Engineer: The target is a SUKH superfamily protein from Idiomarina: MTPPDHNTDIVGKFIDVSLYRELAETIPDENLEVIEQIPQKDKEQIVNAYKPYLNGMELSPFAVTLGDNVLFTNSVGTVYYVDFDFGVFDMGRSLDEFVAELKNGL

The starting binder is a nanobody: QVQLQESGGGLEQPGGSLRLSCATSGVTGKFREVGWYRQAPGKQRELVATFRFFGIIDYADFVEGRFTISRDNAKNTVYLQMNGLRPEDTAVYYCHAERFDFSTLDELDYWGQGTQVTVSS

A model of the two together, with the target as the first chain:
Amino acid sequence: MTPPDHNTDIVGKFIDVSLYRELAETIPDENLEVIEQIPQKDKEQIVNAYKPYLNGMELSPFAVTLGDNVLFTNSVGTVYYVDFDFGVFDMGRSLDEFVAELKNGL
Amino acid sequence: QVQLQESGGGLEQPGGSLRLSCATSGVTGKFREVGWYRQAPGKQRELVATFRFFGIIDYADFVEGRFTISRDNAKNTVYLQMNGLRPEDTAVYYCHAERFDFSTLDELDYWGQGTQVTVSS
Repeated sequence: MTPPDHNTDIVGKFIDVSLYRELAETIPDENLEVIEQIPQKDKEQIVNAYKPYLNGMELSPFAVTLGDNVLFTNSVGTVYYVDFDFGVFDMGRSLDEFVAELKNGL
Repeated sequence: QVQLQESGGGLEQPGGSLRLSCATSGVTGKFREVGWYRQAPGKQRELVATFRFFGIIDYADFVEGRFTISRDNAKNTVYLQMNGLRPEDTAVYYCHAERFDFSTLDELDYWGQGTQVTVSS
């Protein structure tokens, strides 16, 4: 299954940190705005720049939040959140579930 | 448009203390690294202390517990508390930051103009 393409518009949507246990325990209680969707042509270079921090996981980036946090998926569509200050977090969601939660949170 | 502005340098006696500040502005994201380097006359610039990824702090061996790096995110300011100053700490101290720019896909380094620390006998 391929990730959703860029015409699935999530820019301007907010991540409700309270929905995700690992984030809620570590990240300040604030909504994170998605500010950019990452185009296919840029994904390899971003992976290379983040590779030292991904703990050997094969992840593909799809979005950036305010504060330059990055959202990734693995090969089965599980969503990860990478915060350079706080770490790498498994969000416990498929990409479809995550996108649905973004759209419903408005 | 990123700007790093150091302050707090000056003349001090051995055993004295100084607190350096680095005010950061013009950035819309986070720095991957932010911290302090120094350069004494005739020497290469060397790391003093820096915040690295995931909250890790890295100190140079010569610090020997005398300096403490800290930050105040509300003020966008990074500090270096320097205690137990020695004449060999005499140098220009530079604030340094590193950022990934998602629009250009470049890793960017930023340097302040430096603040002089002089420790005299």

Where do they meet?

Analyst: Every structure and outcome here is a computational prediction, with nothing measured. Numbering runs sequentially along each chain, rather than by an antibody scheme. The target offers hydrophobic side chains, including I46, Y50, Y53, V64, V70 and F84, alongside the acidic D68, D83 and D85. The binder's CDR1 and CDR2 gather around target F84 and D85, while CDR3 covers the region around target I46 and D68.

Engineer: Take that nanobody as the incumbent, our best so far. Does K30Y improve binding, or is it a liability?

Analyst: It's predicted to be a serious liability. K30, in CDR1, forms salt bridges with target D83 and D85 and a hydrogen bond with N69. The tyrosine design has no reliable pose, plausibly because those acids lose a positive partner.

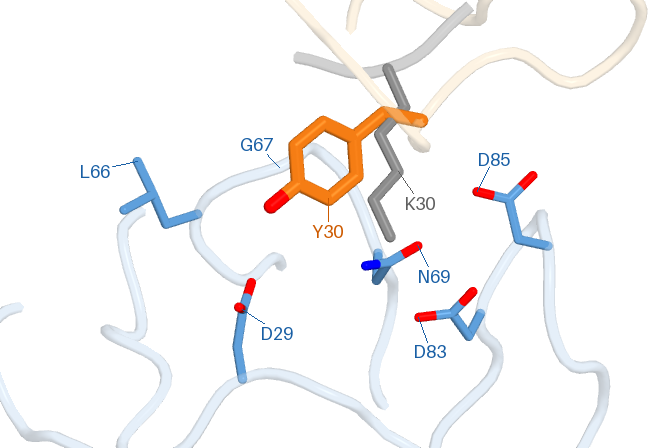
K30Y, with the old side chain gray, the new one orange, and target residues including N69, D83 and D85 blue. These views use one predicted model apiece and draw its polar contacts as dashes; only those that persist from model to model count as bonds in the text.

Engineer: How would you characterise the impact of R99V on the bound state?

Analyst: The modelled bound state is strongly destabilised. R99, in CDR3, pairs with target D68, and valine has neither the charge nor the reach for that. Its own contacts are uncertain.

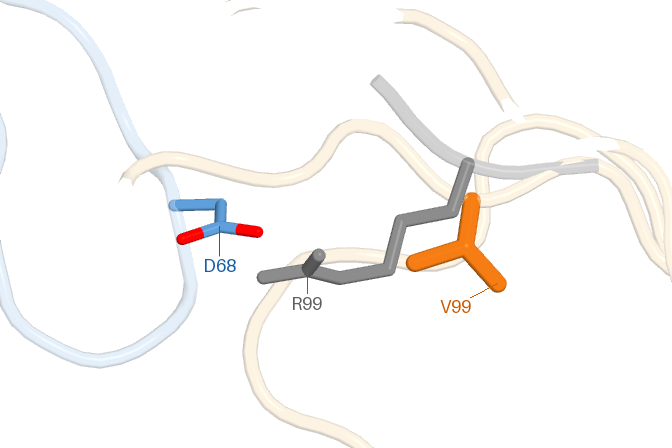
R99V laid onto the earlier design's pose, beside target D68.

Engineer: So if I introduce R32G, does binding go down?

Analyst: Yes, predicted binding drops sharply. R32, in CDR1, rests against target F84. Glycine removes that side chain and may loosen the loop, though no dependable pose emerges to check this.

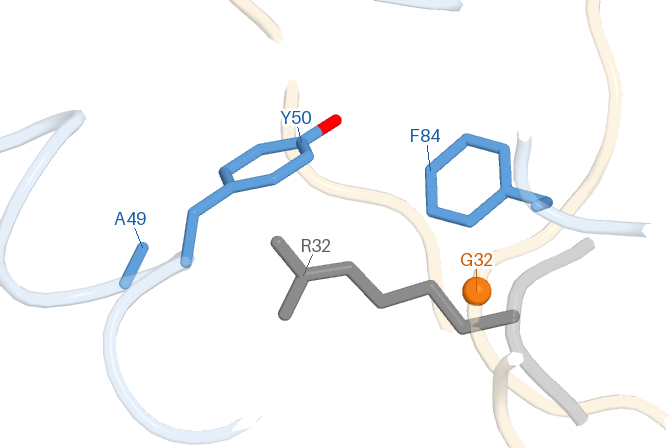
R32G with target A49, Y50 and F84.

Engineer: Does R99G reduce binding to the target?

Analyst: Yes, it greatly reduces predicted binding and leaves the binder's placement unclear. Both valine and glycine give up the salt bridge to target D68, which suggests that this acid needs a partner.

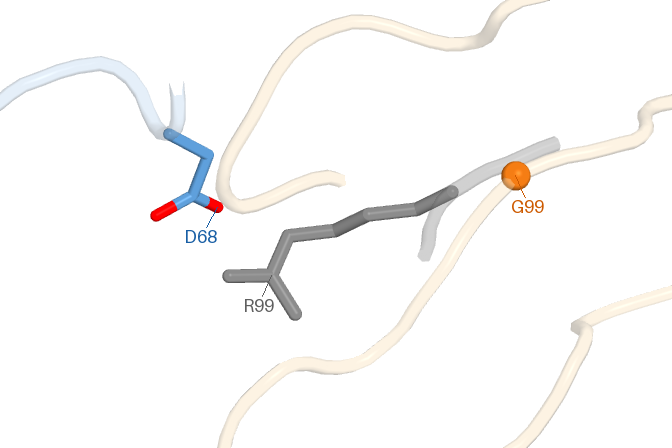
R99G with target D68.

Engineer: Should the L105Y design bind worse than the incumbent?

Analyst: Yes, it's expected to bind worse, though by less than the previous designs. L105, in CDR3, lies against target D42, Q45 and I46, and its backbone hydrogen-bonds to Q45. Tyrosine may be too bulky for that helical surface, but its position is unresolved.

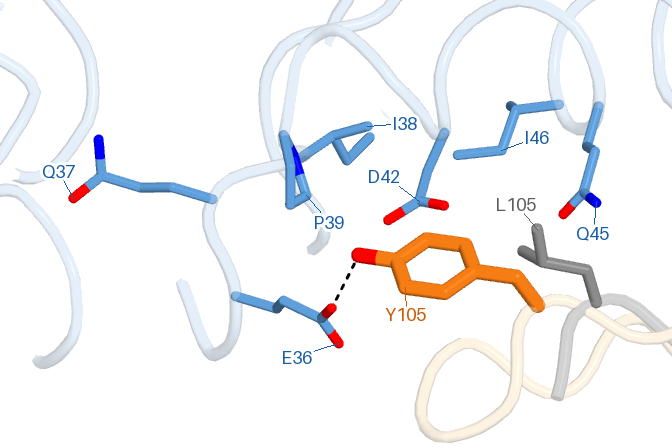
L105Y with target residues including D42, Q45 and I46.

Engineer: Classify K30R+F54L+G55Y+R99N as affinity-enhancing, affinity-reducing or neutral.

Analyst: Strongly affinity-reducing in the prediction, with no trustworthy pose. Both K30 and R99 have salt bridges at stake. In CDR2, F54 and G55 make backbone hydrogen bonds with target F84 and D85, which a large side chain at 55 could disturb. No single replacement can be blamed, and the starting nanobody remains the incumbent.

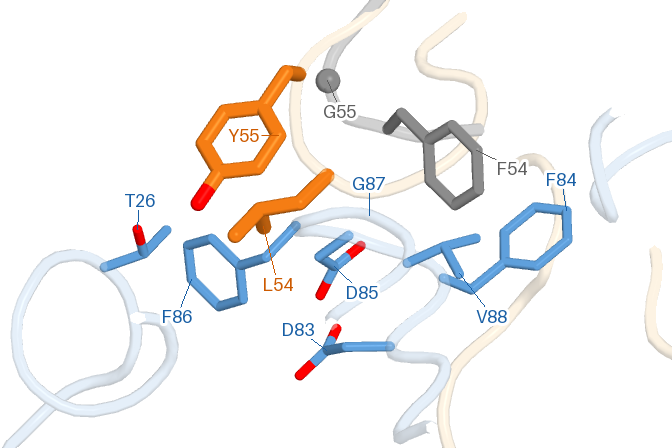
F54L+G55Y laid onto the earlier design's pose, near target residues including F84, D85 and V88.

Engineer: Does F54G improve binding, or is it a liability?

Analyst: It greatly improves predicted binding, and this design becomes the incumbent. F54 touches target Y53, D83, F84, G87 and V88. Glycine surrenders that packing but keeps the backbone hydrogen bond to F84. Meanwhile the binder's F53 gains contacts with target V82, G87 and V88. The neighbouring rings may compete for one hydrophobic patch, so that removing one lets the other settle in.

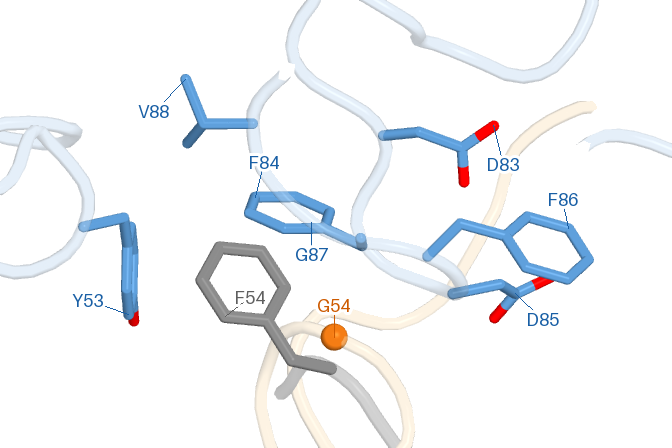
F54G with target residues including Y53, F84, G87 and V88.

Engineer: With G54 in place, what does E107D do to the bound state?

Analyst: The computed bound state is essentially unaltered. E107, in CDR3, only grazes target A49, and the shorter aspartate makes no lasting contact, so there seems little to lose. E107 stays.

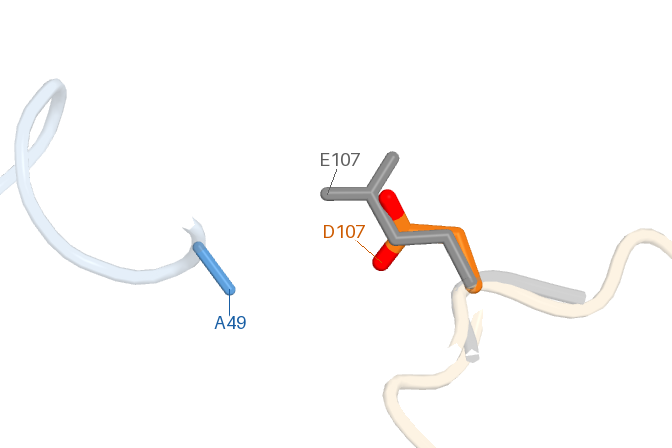
E107D with target A49.

Engineer: So if I introduce K30E, does binding go down?

Analyst: Yes, it's predicted to drop steeply. The backbone hydrogen bond that K30 now makes with target G67 survives, but the N69 hydrogen bond and D83 salt bridge go. Glutamate puts negative charge beside target D83 and D85, which probably repel it. Binder R32 also loses its packing against target Y53.

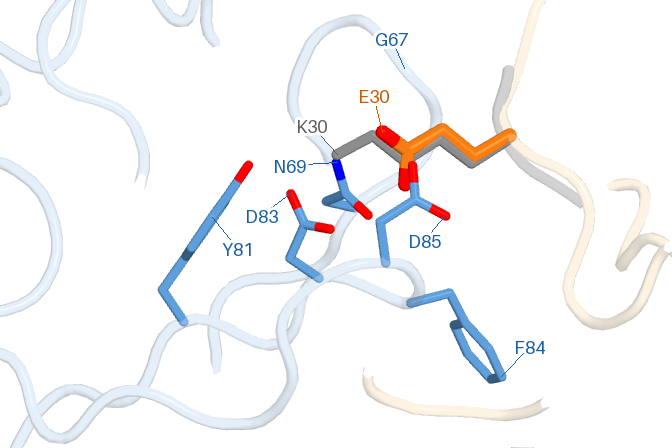
K30E with target residues including G67, N69, D83 and D85.

Engineer: Does R32M reduce binding?

Analyst: No, it increases predicted binding and joins F54G in the incumbent. Arginine here hydrogen-bonds to target Y53 and the A49 backbone. Methionine drops those bonds but still lies against Y53 and F84, and binder F100 gains contact with target Y50. Given the glycine result, this aromatic patch appears to want a long, nonpolar surface more than a charge.

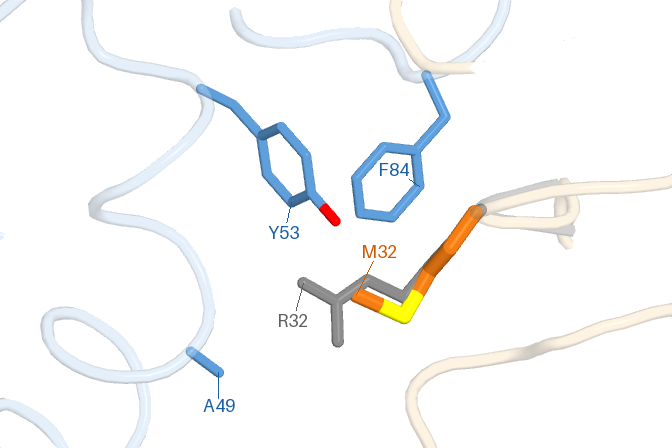
R32M with target A49, Y53 and F84.

Engineer: We're deciding what to keep, so should F102L bind worse than the incumbent?

Analyst: No, it's expected to bind about the same, and the incumbent stands. F102, in CDR3, sits among target I46, Y50, V64, D68 and V70. Leucine reaches all of these except Y50, so an aromatic ring seems dispensable.

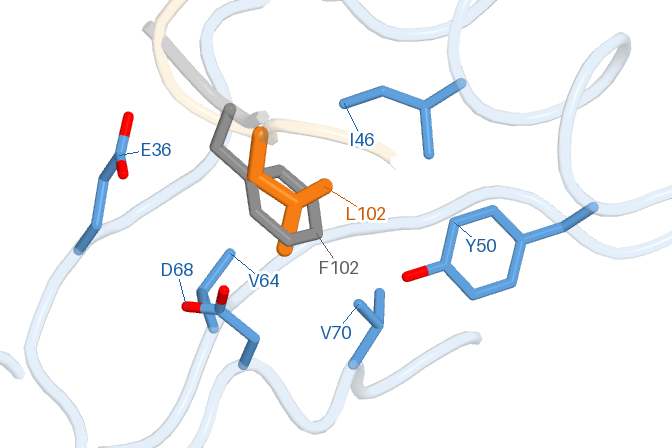
F102L with target residues including I46, Y50, V64 and V70.

Engineer: Classify F102Y as affinity-enhancing, affinity-reducing or neutral.

Analyst: Affinity-reducing, as modelled. Tyrosine holds on to target V64 and V70 but loses I46, Y50 and D68. A pocket that accepts phenylalanine and leucine may have trouble with the hydroxyl's added length and polarity.

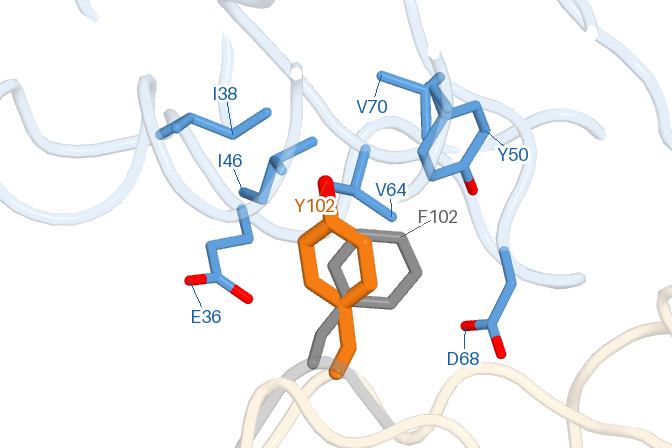
F102Y with target residues including I46, Y50, V64 and V70.

Engineer: Does S103R improve binding, or is it a liability?

Analyst: Neither; it's predicted to be neutral, so the incumbent is unchanged. At this CDR3 position, neither serine nor arginine steadily engages the target in these models.

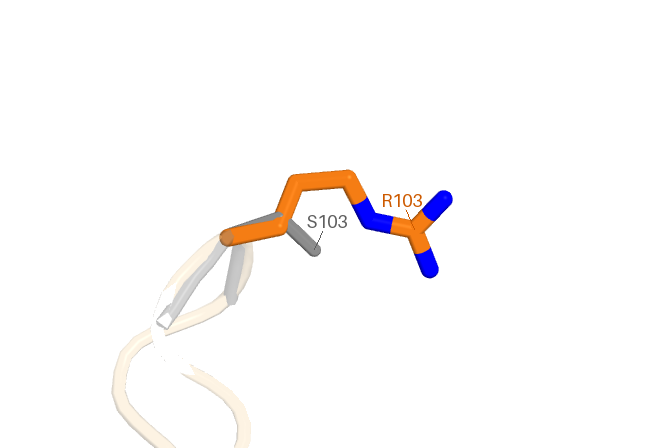
S103R, with no target residue close enough to draw.

Engineer: How would you characterise the impact of G29D+K30E+G54M+F102L on the bound state?

Analyst: The predicted bound state is severely destabilised, and its geometry is uncertain. G29, in CDR1, brushes target G67 and D68, so aspartate could bring like charges together. Methionine at 54 might crowd binder F53. On their own, K30E is very harmful and F102L neutral, which makes K30E a likely contributor, but this design can't apportion the loss.

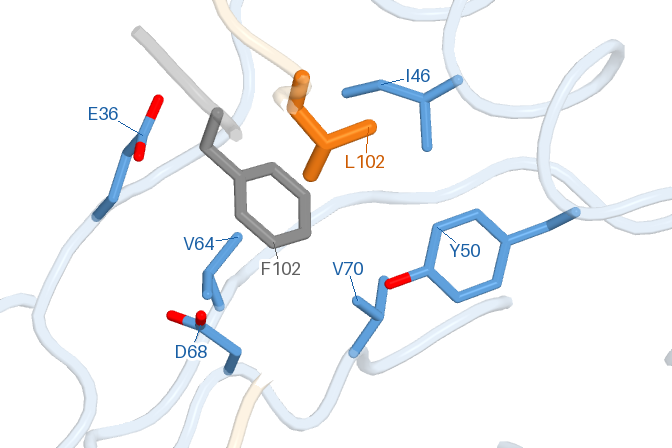
F102L laid onto the earlier design's pose, among target residues including I46, Y50 and V70.

Engineer: If I introduce E33D, does binding go down?

Analyst: No, predicted binding holds steady. Neither acid at this CDR1 position makes persistent contact with the target, and the charge is conserved. The incumbent stays.

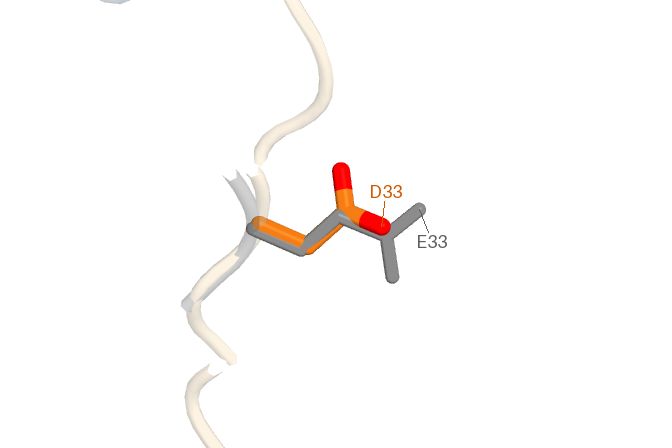
E33D, with no target residue near enough to show.

Engineer: Does E33D+V34I+F102L+S103R reduce binding?

Analyst: No, it increases predicted binding, and all four replacements enter the incumbent. R103 now forms salt bridges with target E36 and D68, while L102 makes the same contacts as phenylalanine, including target Y50. CDR1 positions 33 and 34 have no stable target contact before or after. Elsewhere, binder R99 loses its bridge to target D68. Binder K30 gains packing against target F84, but loses its packing against D83 and its backbone bond to G67.

Three of these replacements are neutral singly, and V34I never appears alone. The gain could come from V34I or from the combination, so the new salt bridges are only a possible explanation.

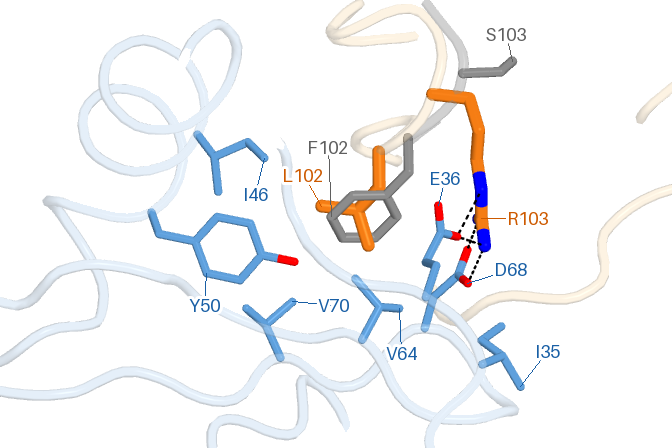
F102L+S103R with target residues including E36, I46, Y50 and D68.

Engineer: Which design is best overall?

Analyst: The one carrying R32M+E33D+V34I+F54G+F102L+S103R. It has a confidently modelled interface and is predicted to bind far better than the start: QVQLQESGGGLEQPGGSLRLSCATSGVTGKFMDIGWYRQAPGKQRELVATFRFGGIIDYADFVEGRFTISRDNAKNTVYLQMNGLRPEDTAVYYCHAERFDLRTLDELDYWGQGTQVTVSS

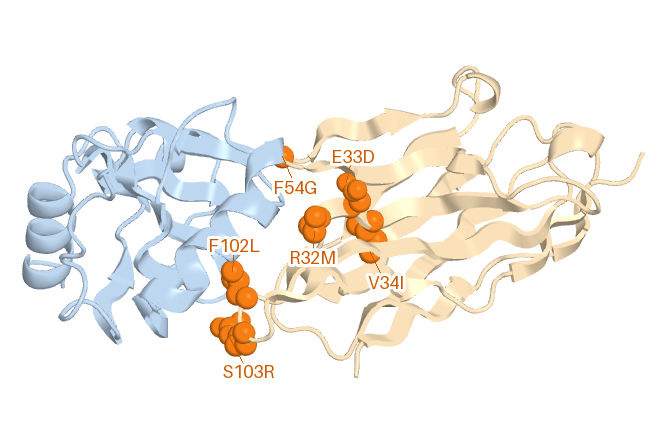
The whole final complex, with the target pale blue, the binder pale orange and side chains that differ from the start as orange spheres.

Engineer: What does this target want from a binder?

Analyst: The predictions favour positive partners for its acids: binder K30 at target D83, framework R71 at target D85, and an arginine at target D68, supplied first from binder position 99 and later from 103.

They also favour well-fitted hydrophobic side chains. Binder M32 and F53 cover target Y53 and F84, while binder F100, L105 and either leucine or phenylalanine at 102 surround target I46. Glycines at binder positions 54 and 55 provide backbone hydrogen bonds, with G54 apparently leaving room for F53.

On the binder, the predictions argue against glutamate or tyrosine at 30, glycine at 32, restoring the ring at 54, tyrosine at 102 or 105, and removing R99 while target D68 has no other positive partner.